The target is a bacterial HTH hxlR-type domain-containing protein.

Target sequence: MTKEIDRNDRPCKDNCPCMDYCPLGSALRVVGGKWKIPILCALHQDGTTRYNELKRKISGITNTMLASSLKELEENGLIHREQYMEMPVRVEYTLTDICRDLMPILKQLADWGVQVHTSESPQAHTTE

Starting binder sequence: SSSSSSDDDQIKAIAGFFVNIAKGLSLEQAEQFLDIIKKAGGDSKLVKAIIKAVEKVIDDKKS

In silico complex, binder last:
């Protein structure tokens, strides 16, 4: 019964945005960017920060989301991970110099993303 | 330091981060996104690489 409606099969682009209610917010979430900017901002503000401190600073983030976001940021060259072999083992994260050059851009993009999200609701293609 | 492409690899990775964001945007939003990058960013090699990569995404959306 629901099958034929589920199979509406509208052509989607490479990114299937059919589930999106806010284009910028959805793009950030799909590519894992929802958490990355808050992580970078926290490191910019507080400097070198421990894993558990980052988790506490970013409301709603899970261990899985934080760990994967940090891994991607390290692979992208935006943060540096340092492990200290003490008891217990301590891991800290720091912005790279390259990422510090990006912070003005990232902050303006965050502000722009809020504005796009807020204004999109009333004019975004309500079904009329 | 040792290999010649260490900075290039970091620049490429960071540009990829911005490309992934731009891919999820509409054409109009991607153009606004690029404009912010141009205005807020300096004249560094990194920022130029980001601009170039995002311009490719925008060009692809126009096609």
């Amino acid at each position: 019964m629901t099958k034929e409606i589920d199979r509406n099969d509208r052509p989607c682009k490479d990114n299937c945005p059919c589930m999106d209610y806010c284009p910028l917010g959805s793009a950030l979430r799909v590519v894992g960017g929802k958490w990355k900017i808050p992580i970078l901002c926290a490191l910019h503000q507080d400097g070198t920060t421990r894993y558990n401190e980052l988790k506490r600073k970013i409301s709603g983030i899970t261990n899985t989301m934080l760990a994967s976001s940090l891994k991607e940021l390290e692979e992208n060259g935006l943060i540096h991970r340092e492990q200290y072999m003490e008891m217990p083992v301590r891991v800290e994260y720091t912005l790279t110099d390259i990422c510090r050059d990006l912070m003005p851009i990232l902050k303006q993009l965050a502000d722009w993303g809020v504005q796009v999200h807020t204004s999109e609701s009333p004019q975004a293609h309500t079904t009329e | 330091s040792s290999s010649s492409s260490s900075d290039d690899d970091q620049i490429k990775a960071i540009a990829g981060f911005f490309v992934n964001i731009a891919k999820g945007l509409s054409l109009e939003q991607a153009e606004q996104f690029l404009d912010i990058i141009k205005k807020a960013g300096g004249d560094s090699k990194l920022v130029k690489a980001i601009i170039k990569a995002v311009e490719k995404v925008i060009d692809d959306k126009k096609s």

The structures here are computed rather than measured, so every effect on binding drawn from them is a prediction.

## Step 1: N20A and A40T

With the starting binder as the reference, what happens when N20A shrinks a side chain in its first helix and A40T enlarges one in its second?

Result: The design ranks about the same, so the reference stays. Binder Asn20 rests against target Val31, which alanine only grazes. Threonine keeps the contacts of binder Ala40 with target Ile105 and Gln108 and also reaches Pro104. Either both changes matter little or they offset each other.

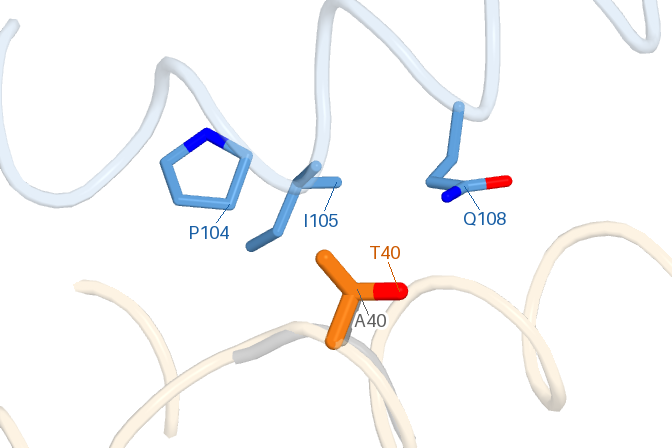
A40T beside target Pro104, Ile105 and Gln108, with the old side chain gray, the new one orange and target residues blue. Only one of the repeated predictions is pictured each time, with dashes for its possible hydrogen bonds; only those that persist from model to model count as bonds in the text.

## Step 2: Q32R and G41Y

How does helix 2 respond to a positive charge from Q32R and an aromatic ring from G41Y?

Result: Predicted binding is far weaker, and the pair is dropped. In the reference, binder Gln32 lies against target Trp112 and hydrogen-bonds to it, while binder Gly41 just brushes target Ile105. The edited binder cannot be placed reliably, leaving no new contacts to read. Tyrosine may lack room where glycine fits, but neither edit can be singled out.

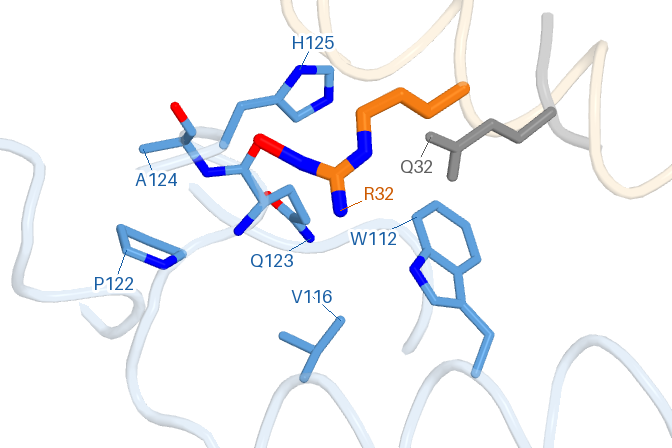
Q32R with target Trp112, Val116 and the stretch from Pro122 to His125.

## Step 3: N20D

What does N20D do by adding a negative charge to helix 1 with almost no change in shape?

Result: The edit is predicted to be harmless, and the reference stands. Like alanine earlier, aspartate loses most of the contact that binder Asn20 has with target Val31, suggesting that this contact contributes little.

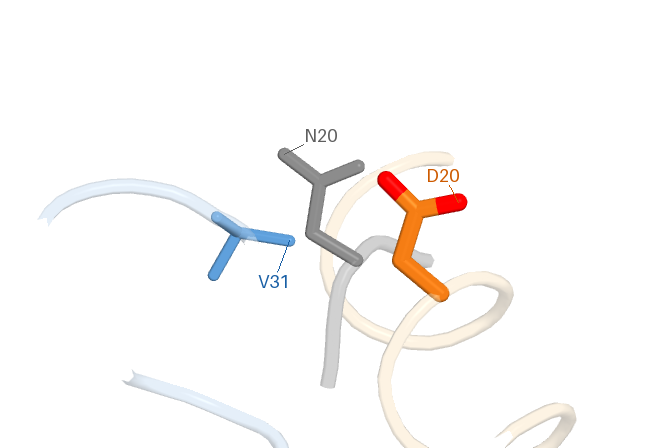
N20D next to target Val31.

## Step 4: F17E

What follows when F17E trades an aromatic ring in helix 1 for a flexible, acidic side chain?

Result: Predicted binding is far stronger, and this design becomes the reference. Binder Phe17 leans on target Lys36, whereas glutamate settles against the target's loop at Leu28 and Arg29 and hydrogen-bonds to the Arg29 backbone. A carboxylate can accept hydrogen bonds from backbone amides, which plausibly suits it to this loop.

The whole binder also shifts. Its Asp7, Phe18 and Ile21 gain contacts with target Ile98, Leu28 and Ala27, respectively. Binder Ala13 leaves target Asn76, and binder Ile14 leaves target Leu78 and Ile98. The gain may reflect this new seating as well as the hydrogen bond.

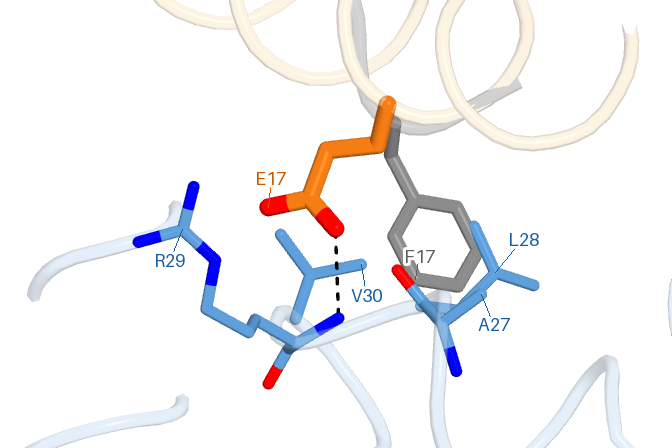
F17E with target Ala27, Leu28, Arg29 and Val30, the old binder overlaid on the new pose.

## Step 5: Q32S

Q32S keeps a helix 2 position polar but shortens it. Does the length matter?

Result: Predicted binding is essentially unchanged, and the edit is not kept. Serine gives up the hydrogen bond and most of the packing between binder Gln32 and target Trp112. Elsewhere, binder Glu17 adds a hydrogen bond to the backbone of target Val30. The glutamine's contacts therefore look dispensable, or at least replaceable.

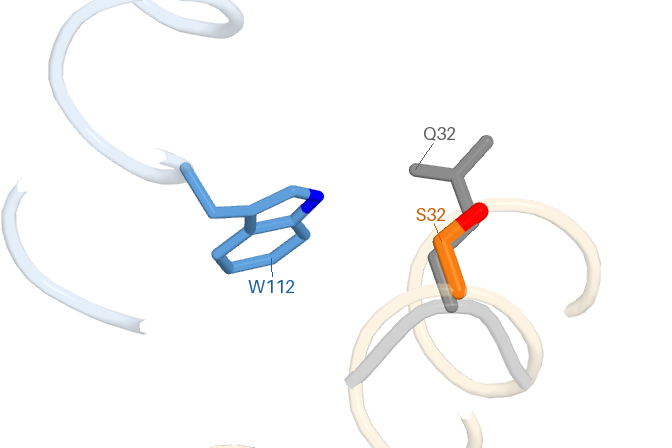
Q32S beside target Trp112.

## Step 6: Q10V and Q29E

What comes of pairing Q10V, a nonpolar substitution in helix 1, with Q29E, an acidic one in helix 2?

Result: The design ranks higher, and both edits join the reference. Binder Gln10 touches target Ile98, while valine also meets Asn76 and Gly77. Binder position 29 only skims target Trp112 before and after, and loses a faint contact with Val116.

Binder Ile14 now meets target Leu102, and binder Glu17 gains packing and a backbone hydrogen bond at target Val30, although binder Leu25 parts from target Trp112. A snugger helix 1 could explain the gain, but the credit belongs to the pair.

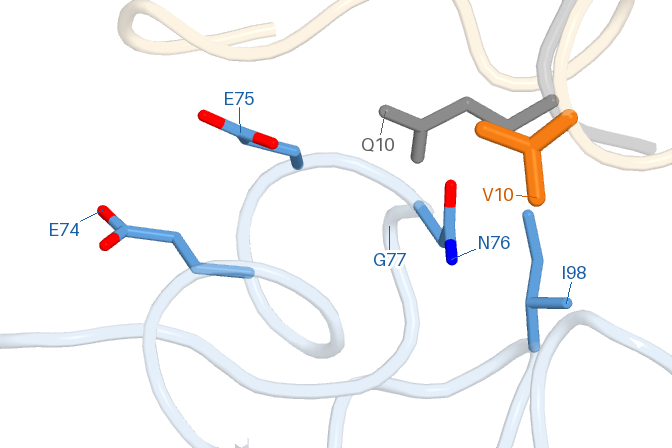
Q10V among target Glu74, Glu75, Asn76, Gly77 and Ile98.

## Step 7: I21V and I36T

Suppose two binder isoleucines shrink, through I21V in helix 1 and I36T in helix 2. Where does the design rank?

Result: It ranks about level with the reference, which is retained. Binder Val21 still meets target Leu24, Ala27 and Leu28, and binder Thr36 still meets target Gln108, Leu109 and Trp112. Binder Ala40 picks up target Pro104. Both replacements branch near the backbone as isoleucine does, which may preserve the fit.

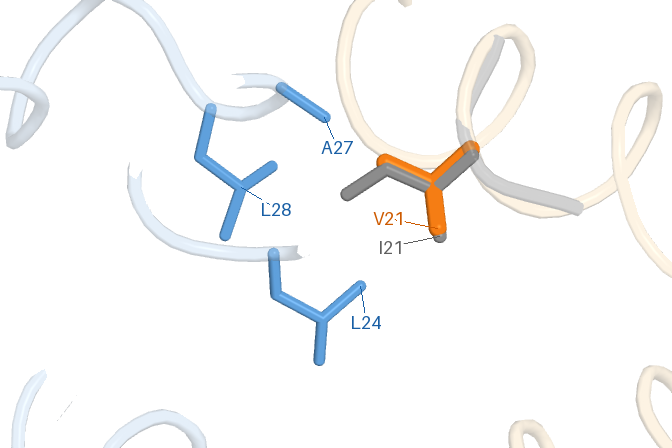
I21V with target Leu24, Ala27 and Leu28.

## Step 8: F33K

What is the effect of F33K, which trades an aromatic ring in helix 2 for a flexible, basic side chain?

Result: The edit is predicted to be very harmful and is discarded. Binder Phe33 lies against target Leu109 and Trp112, but lysine keeps only Leu109. Binder Gln32 also loses its packing against target Trp112, and binder Glu17 its hydrogen bond to target Val30. A new hydrogen bond from binder Ser44 to target Asp101 does not make up the difference. This nonpolar patch probably favors a broad ring over a charge that needs water around it.

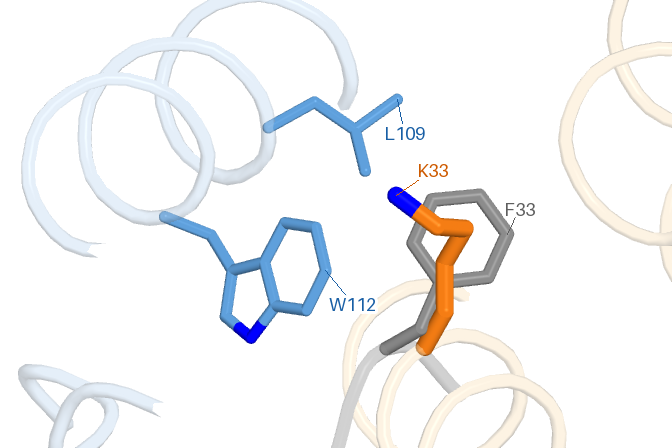
F33K beside target Leu109 and Trp112.

## Step 9: I36T

How does I36T fare on its own?

Result: Predicted binding hardly moves, and the reference keeps isoleucine. Threonine reaches the same target residues, Gln108, Leu109 and Trp112. Binder Ala40 gains target Pro104 as binder Leu46 loses target Ile98. A hydroxyl seems acceptable here, perhaps because the site includes a polar glutamine.

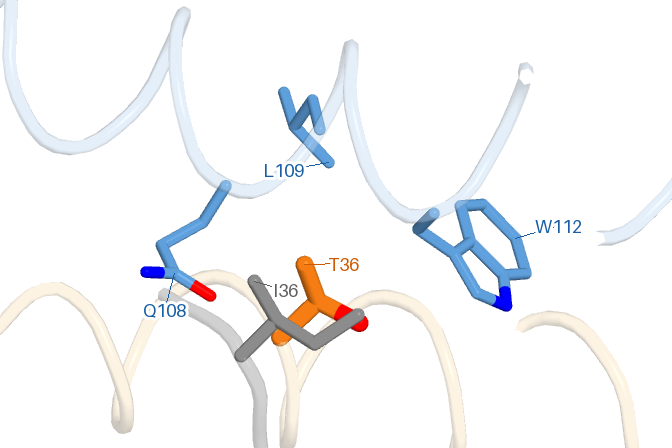
I36T with target Gln108, Leu109 and Trp112.

## Step 10: A13K

What changes when A13K puts a long, positively charged side chain on helix 1?

Result: The ranking stays about the same, so the edit is left behind. Binder Ala13 has no consistent partner, while lysine lies against target Val30 and hydrogen-bonds to target Asn76. The cost of immobilizing a flexible, well-hydrated side chain may cancel what those contacts offer.

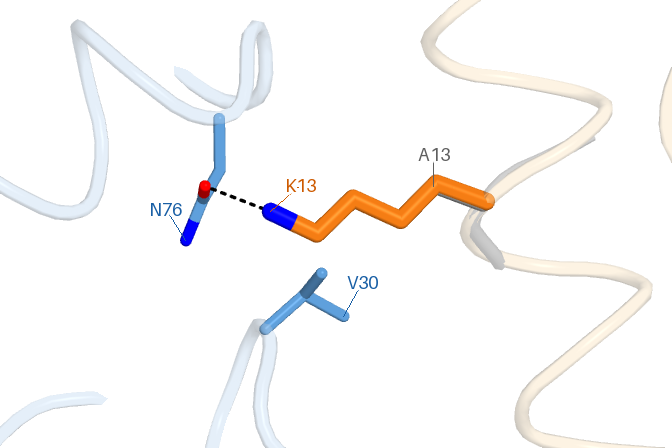
A13K with target Val30 and Asn76.

## Step 11: I21V

Taken alone, what does I21V do?

Result: It is predicted to be harmless but is not adopted. Valine is one carbon smaller than binder Ile21 and still covers target Leu24, Ala27 and Leu28, so either aliphatic residue appears to suit this patch. Together with step 9, this argues against large opposing effects in step 7.

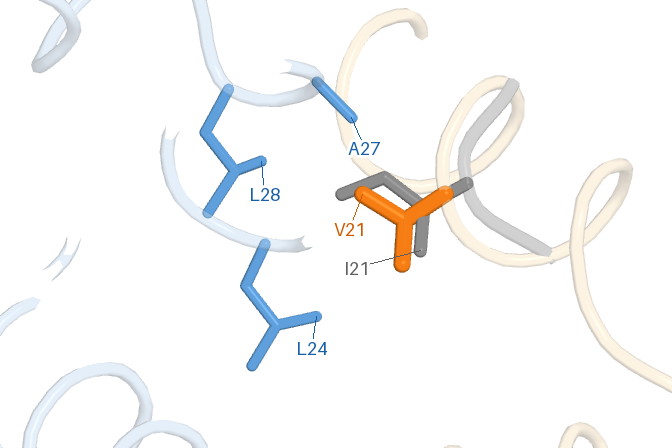
I21V beside target Leu24, Ala27 and Leu28.

## Step 12: V10A and G24H

Within helix 1, V10A removes bulk and G24H adds it. What is the net effect?

Result: Predicted binding is about as strong as before, and the reference holds. Alanine keeps only a light touch on target Asn76, Gly77 and Ile98, the partners of binder Val10. Histidine just reaches target Val116, where binder Gly24 has no stable contact. Packing against target Val30 passes from binder Glu17 to binder Ile14. This cautions against explaining step 6 by valine's packing alone.

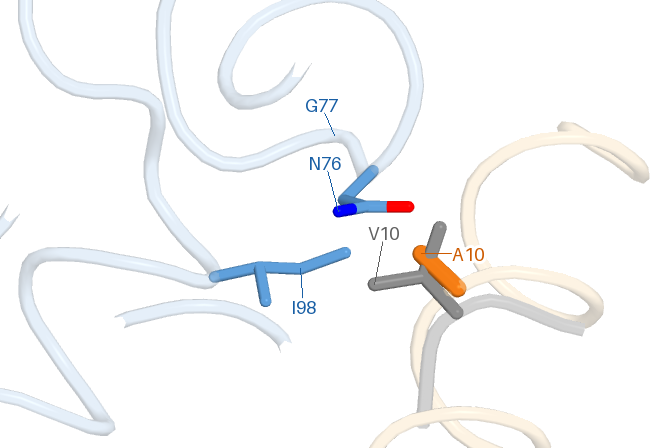
V10A near target Asn76, Gly77 and Ile98.

## Step 13: A40G

What happens when A40G removes a methyl group from helix 2?

Result: The design ranks alongside the reference without replacing it. Binder Ala40 sits against target Gln108, whereas glycine merely grazes Pro104, Ile105 and Gln108. Glycine generally favors helices less than alanine, yet neither that nor the lost packing seems to count for much here.

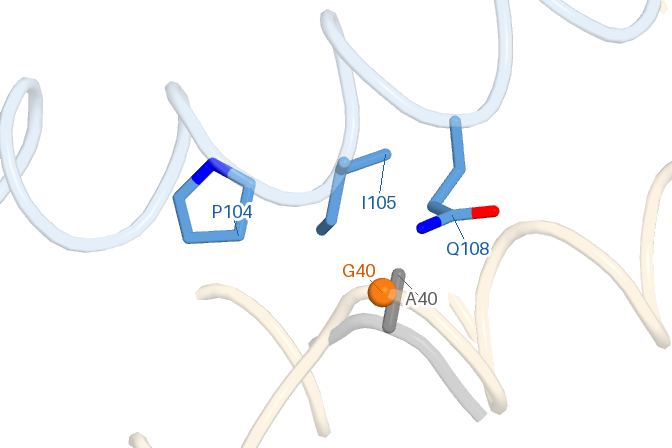
A40G with target Pro104, Ile105 and Gln108.

## Step 14: E17W and A40T

How does the design fare with a large aromatic ring from E17W in helix 1, together with A40T in helix 2?

Result: It ranks lower, and neither edit is carried forward. Binder Glu17 contacts target Leu28, Arg29 and Val30, with hydrogen bonds to the backbone of the last two. Tryptophan exchanges all this for contact with target Val31. Binder Phe18 and Ile21 also lose target Leu28, while binder Leu25 regains target Trp112.

Binder Thr40 extends from target Gln108 to Pro104 and Ile105, matching its contacts in the neutral step 1. The lost hold on the loop is thus the likelier cause, although E17W is not tested alone.

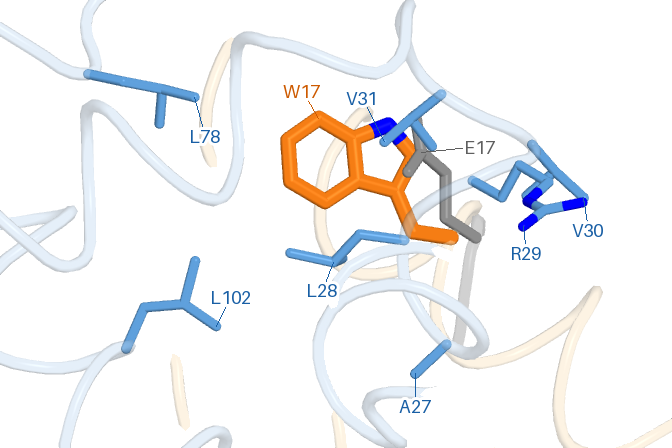
E17W with target Ala27 through Val31, Leu78 and Leu102.

## Step 15: I36L

I36L moves a side-chain branch in helix 2 without changing size. Does the shape matter?

Result: The edit is predicted to be harmless, and the reference is unchanged. Leucine loses the contact of binder Ile36 with target Gln108 but keeps Leu109 and Trp112. Those nonpolar neighbors apparently accept either shape.

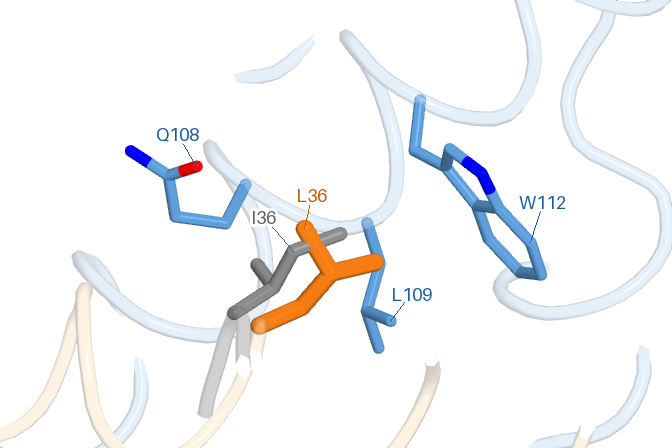
I36L beside target Gln108, Leu109 and Trp112.

## Step 16: V19A

What does trimming a helix 1 side chain with V19A do?

Result: Predicted binding stays much the same, and valine remains. Neither side chain makes steady contact with the target, which probably explains the indifference. Binder Glu17 loses its packing against target Val30 but keeps its hydrogen bonds.

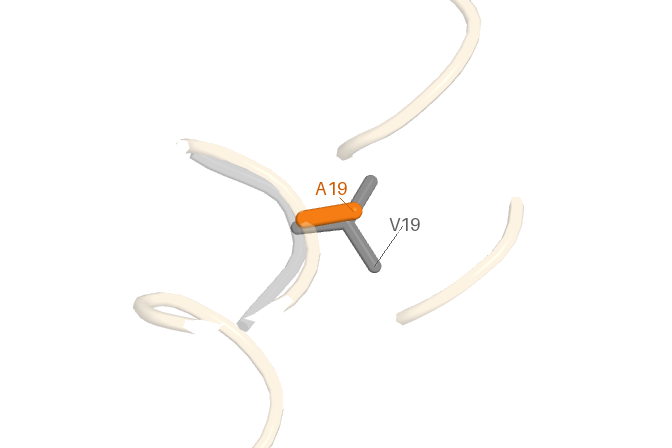
V19A, with no target residue close enough to be drawn.

## Step 17: I36V

And if I36V makes this helix 2 position smaller while keeping it nonpolar?

Result: The design ranks about equal, so the reference stays. Valine preserves isoleucine's contacts with target Gln108, Leu109 and Trp112, though binder Leu46 slips off target Ile98. With threonine and leucine also tolerated, binder position 36 seems not to need an exact fit.

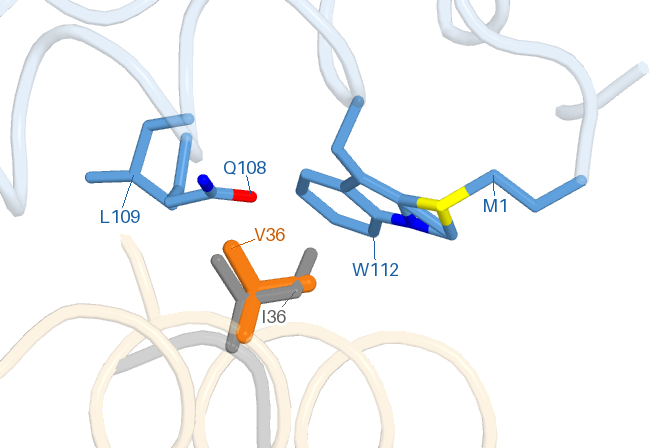
I36V with target Gln108, Leu109 and Trp112.

## Step 18: A40V

What does a branched, nonpolar side chain bring to helix 2 through A40V?

Result: The edit is predicted to be neutral and is set aside. Valine meets target Pro104 and Ile105 in place of alanine's partner, Gln108, while binder Ile37 loses target Ile105. The added bulk appears simply to redistribute the packing.

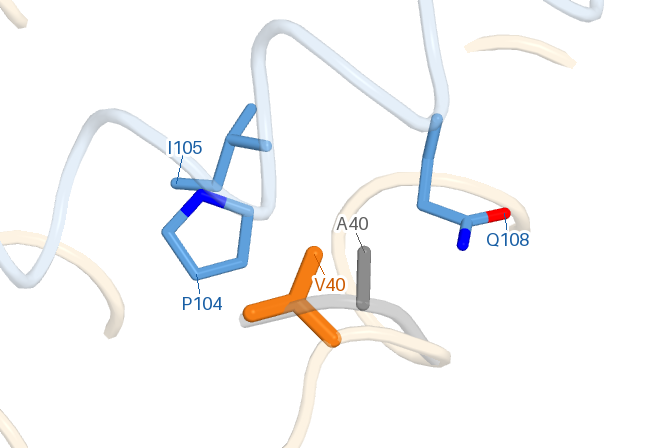
A40V near target Pro104, Ile105 and Gln108.

## Step 19: L46K

How does helix 3 respond when L46K replaces a nonpolar side chain with a positive one?

Result: Predicted binding is weaker, and the reference keeps leucine. Binder Leu46 spans target Ile98, Asp101 and Leu102, but lysine touches only Ile98. Binder Asp7, Val10 and Ile11 all lose that same target residue.

Binder Glu29 and Ala40 gain contacts with target Trp112 and Pro104, respectively, and binder Ser44 hydrogen-bonds to target Asp101, without offsetting the loss. Leucine probably helps hold together a largely nonpolar cluster around target Ile98.

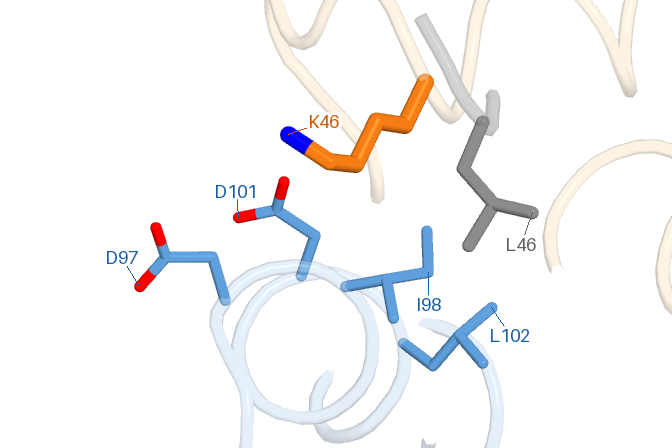
L46K with target Asp97, Ile98, Asp101 and Leu102.

## What the predictions favor

The best design is the reference from step 6, carrying Q10V, F17E and Q29E. It ranks far higher than the start, and its interface is modelled with confidence.

Final binder sequence: SSSSSSDDDVIKAIAGEFVNIAKGLSLEEAEQFLDIIKKAGGDSKLVKAIIKAVEKVIDDKKS

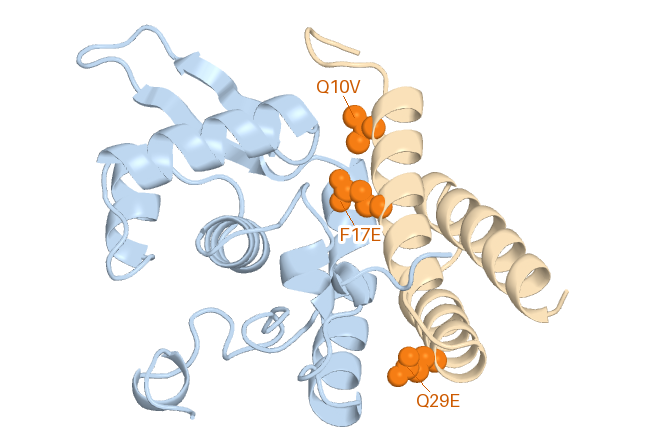
The final complex, with the target pale blue, the binder pale orange and side chains that differ from the start as orange spheres.

The predictions favor glutamate at binder position 17, where it hydrogen-bonds to the backbone of target Arg29 and Val30. They also favor large nonpolar side chains at two sites: binder Phe33 against target Leu109 and Trp112, and binder Leu46 against target Ile98 and Leu102. Binder Val10 and Glu29 are favored as a pair. Binder Ile11, Ile14, Phe18 and Ile37 supply further nonpolar contact, although no step tests them.

Other binder positions allow more freedom. Position 21 accepts isoleucine or valine, position 32 glutamine or serine, position 36 several branched residues, and position 40 glycine, alanine or valine. Extra contacts at positions 13 and 40 bring no predicted gain.

The changes to avoid in the binder are lysine at position 33 or 46, the combination of Q32R and G41Y, and a bulky aromatic ring in place of Glu17.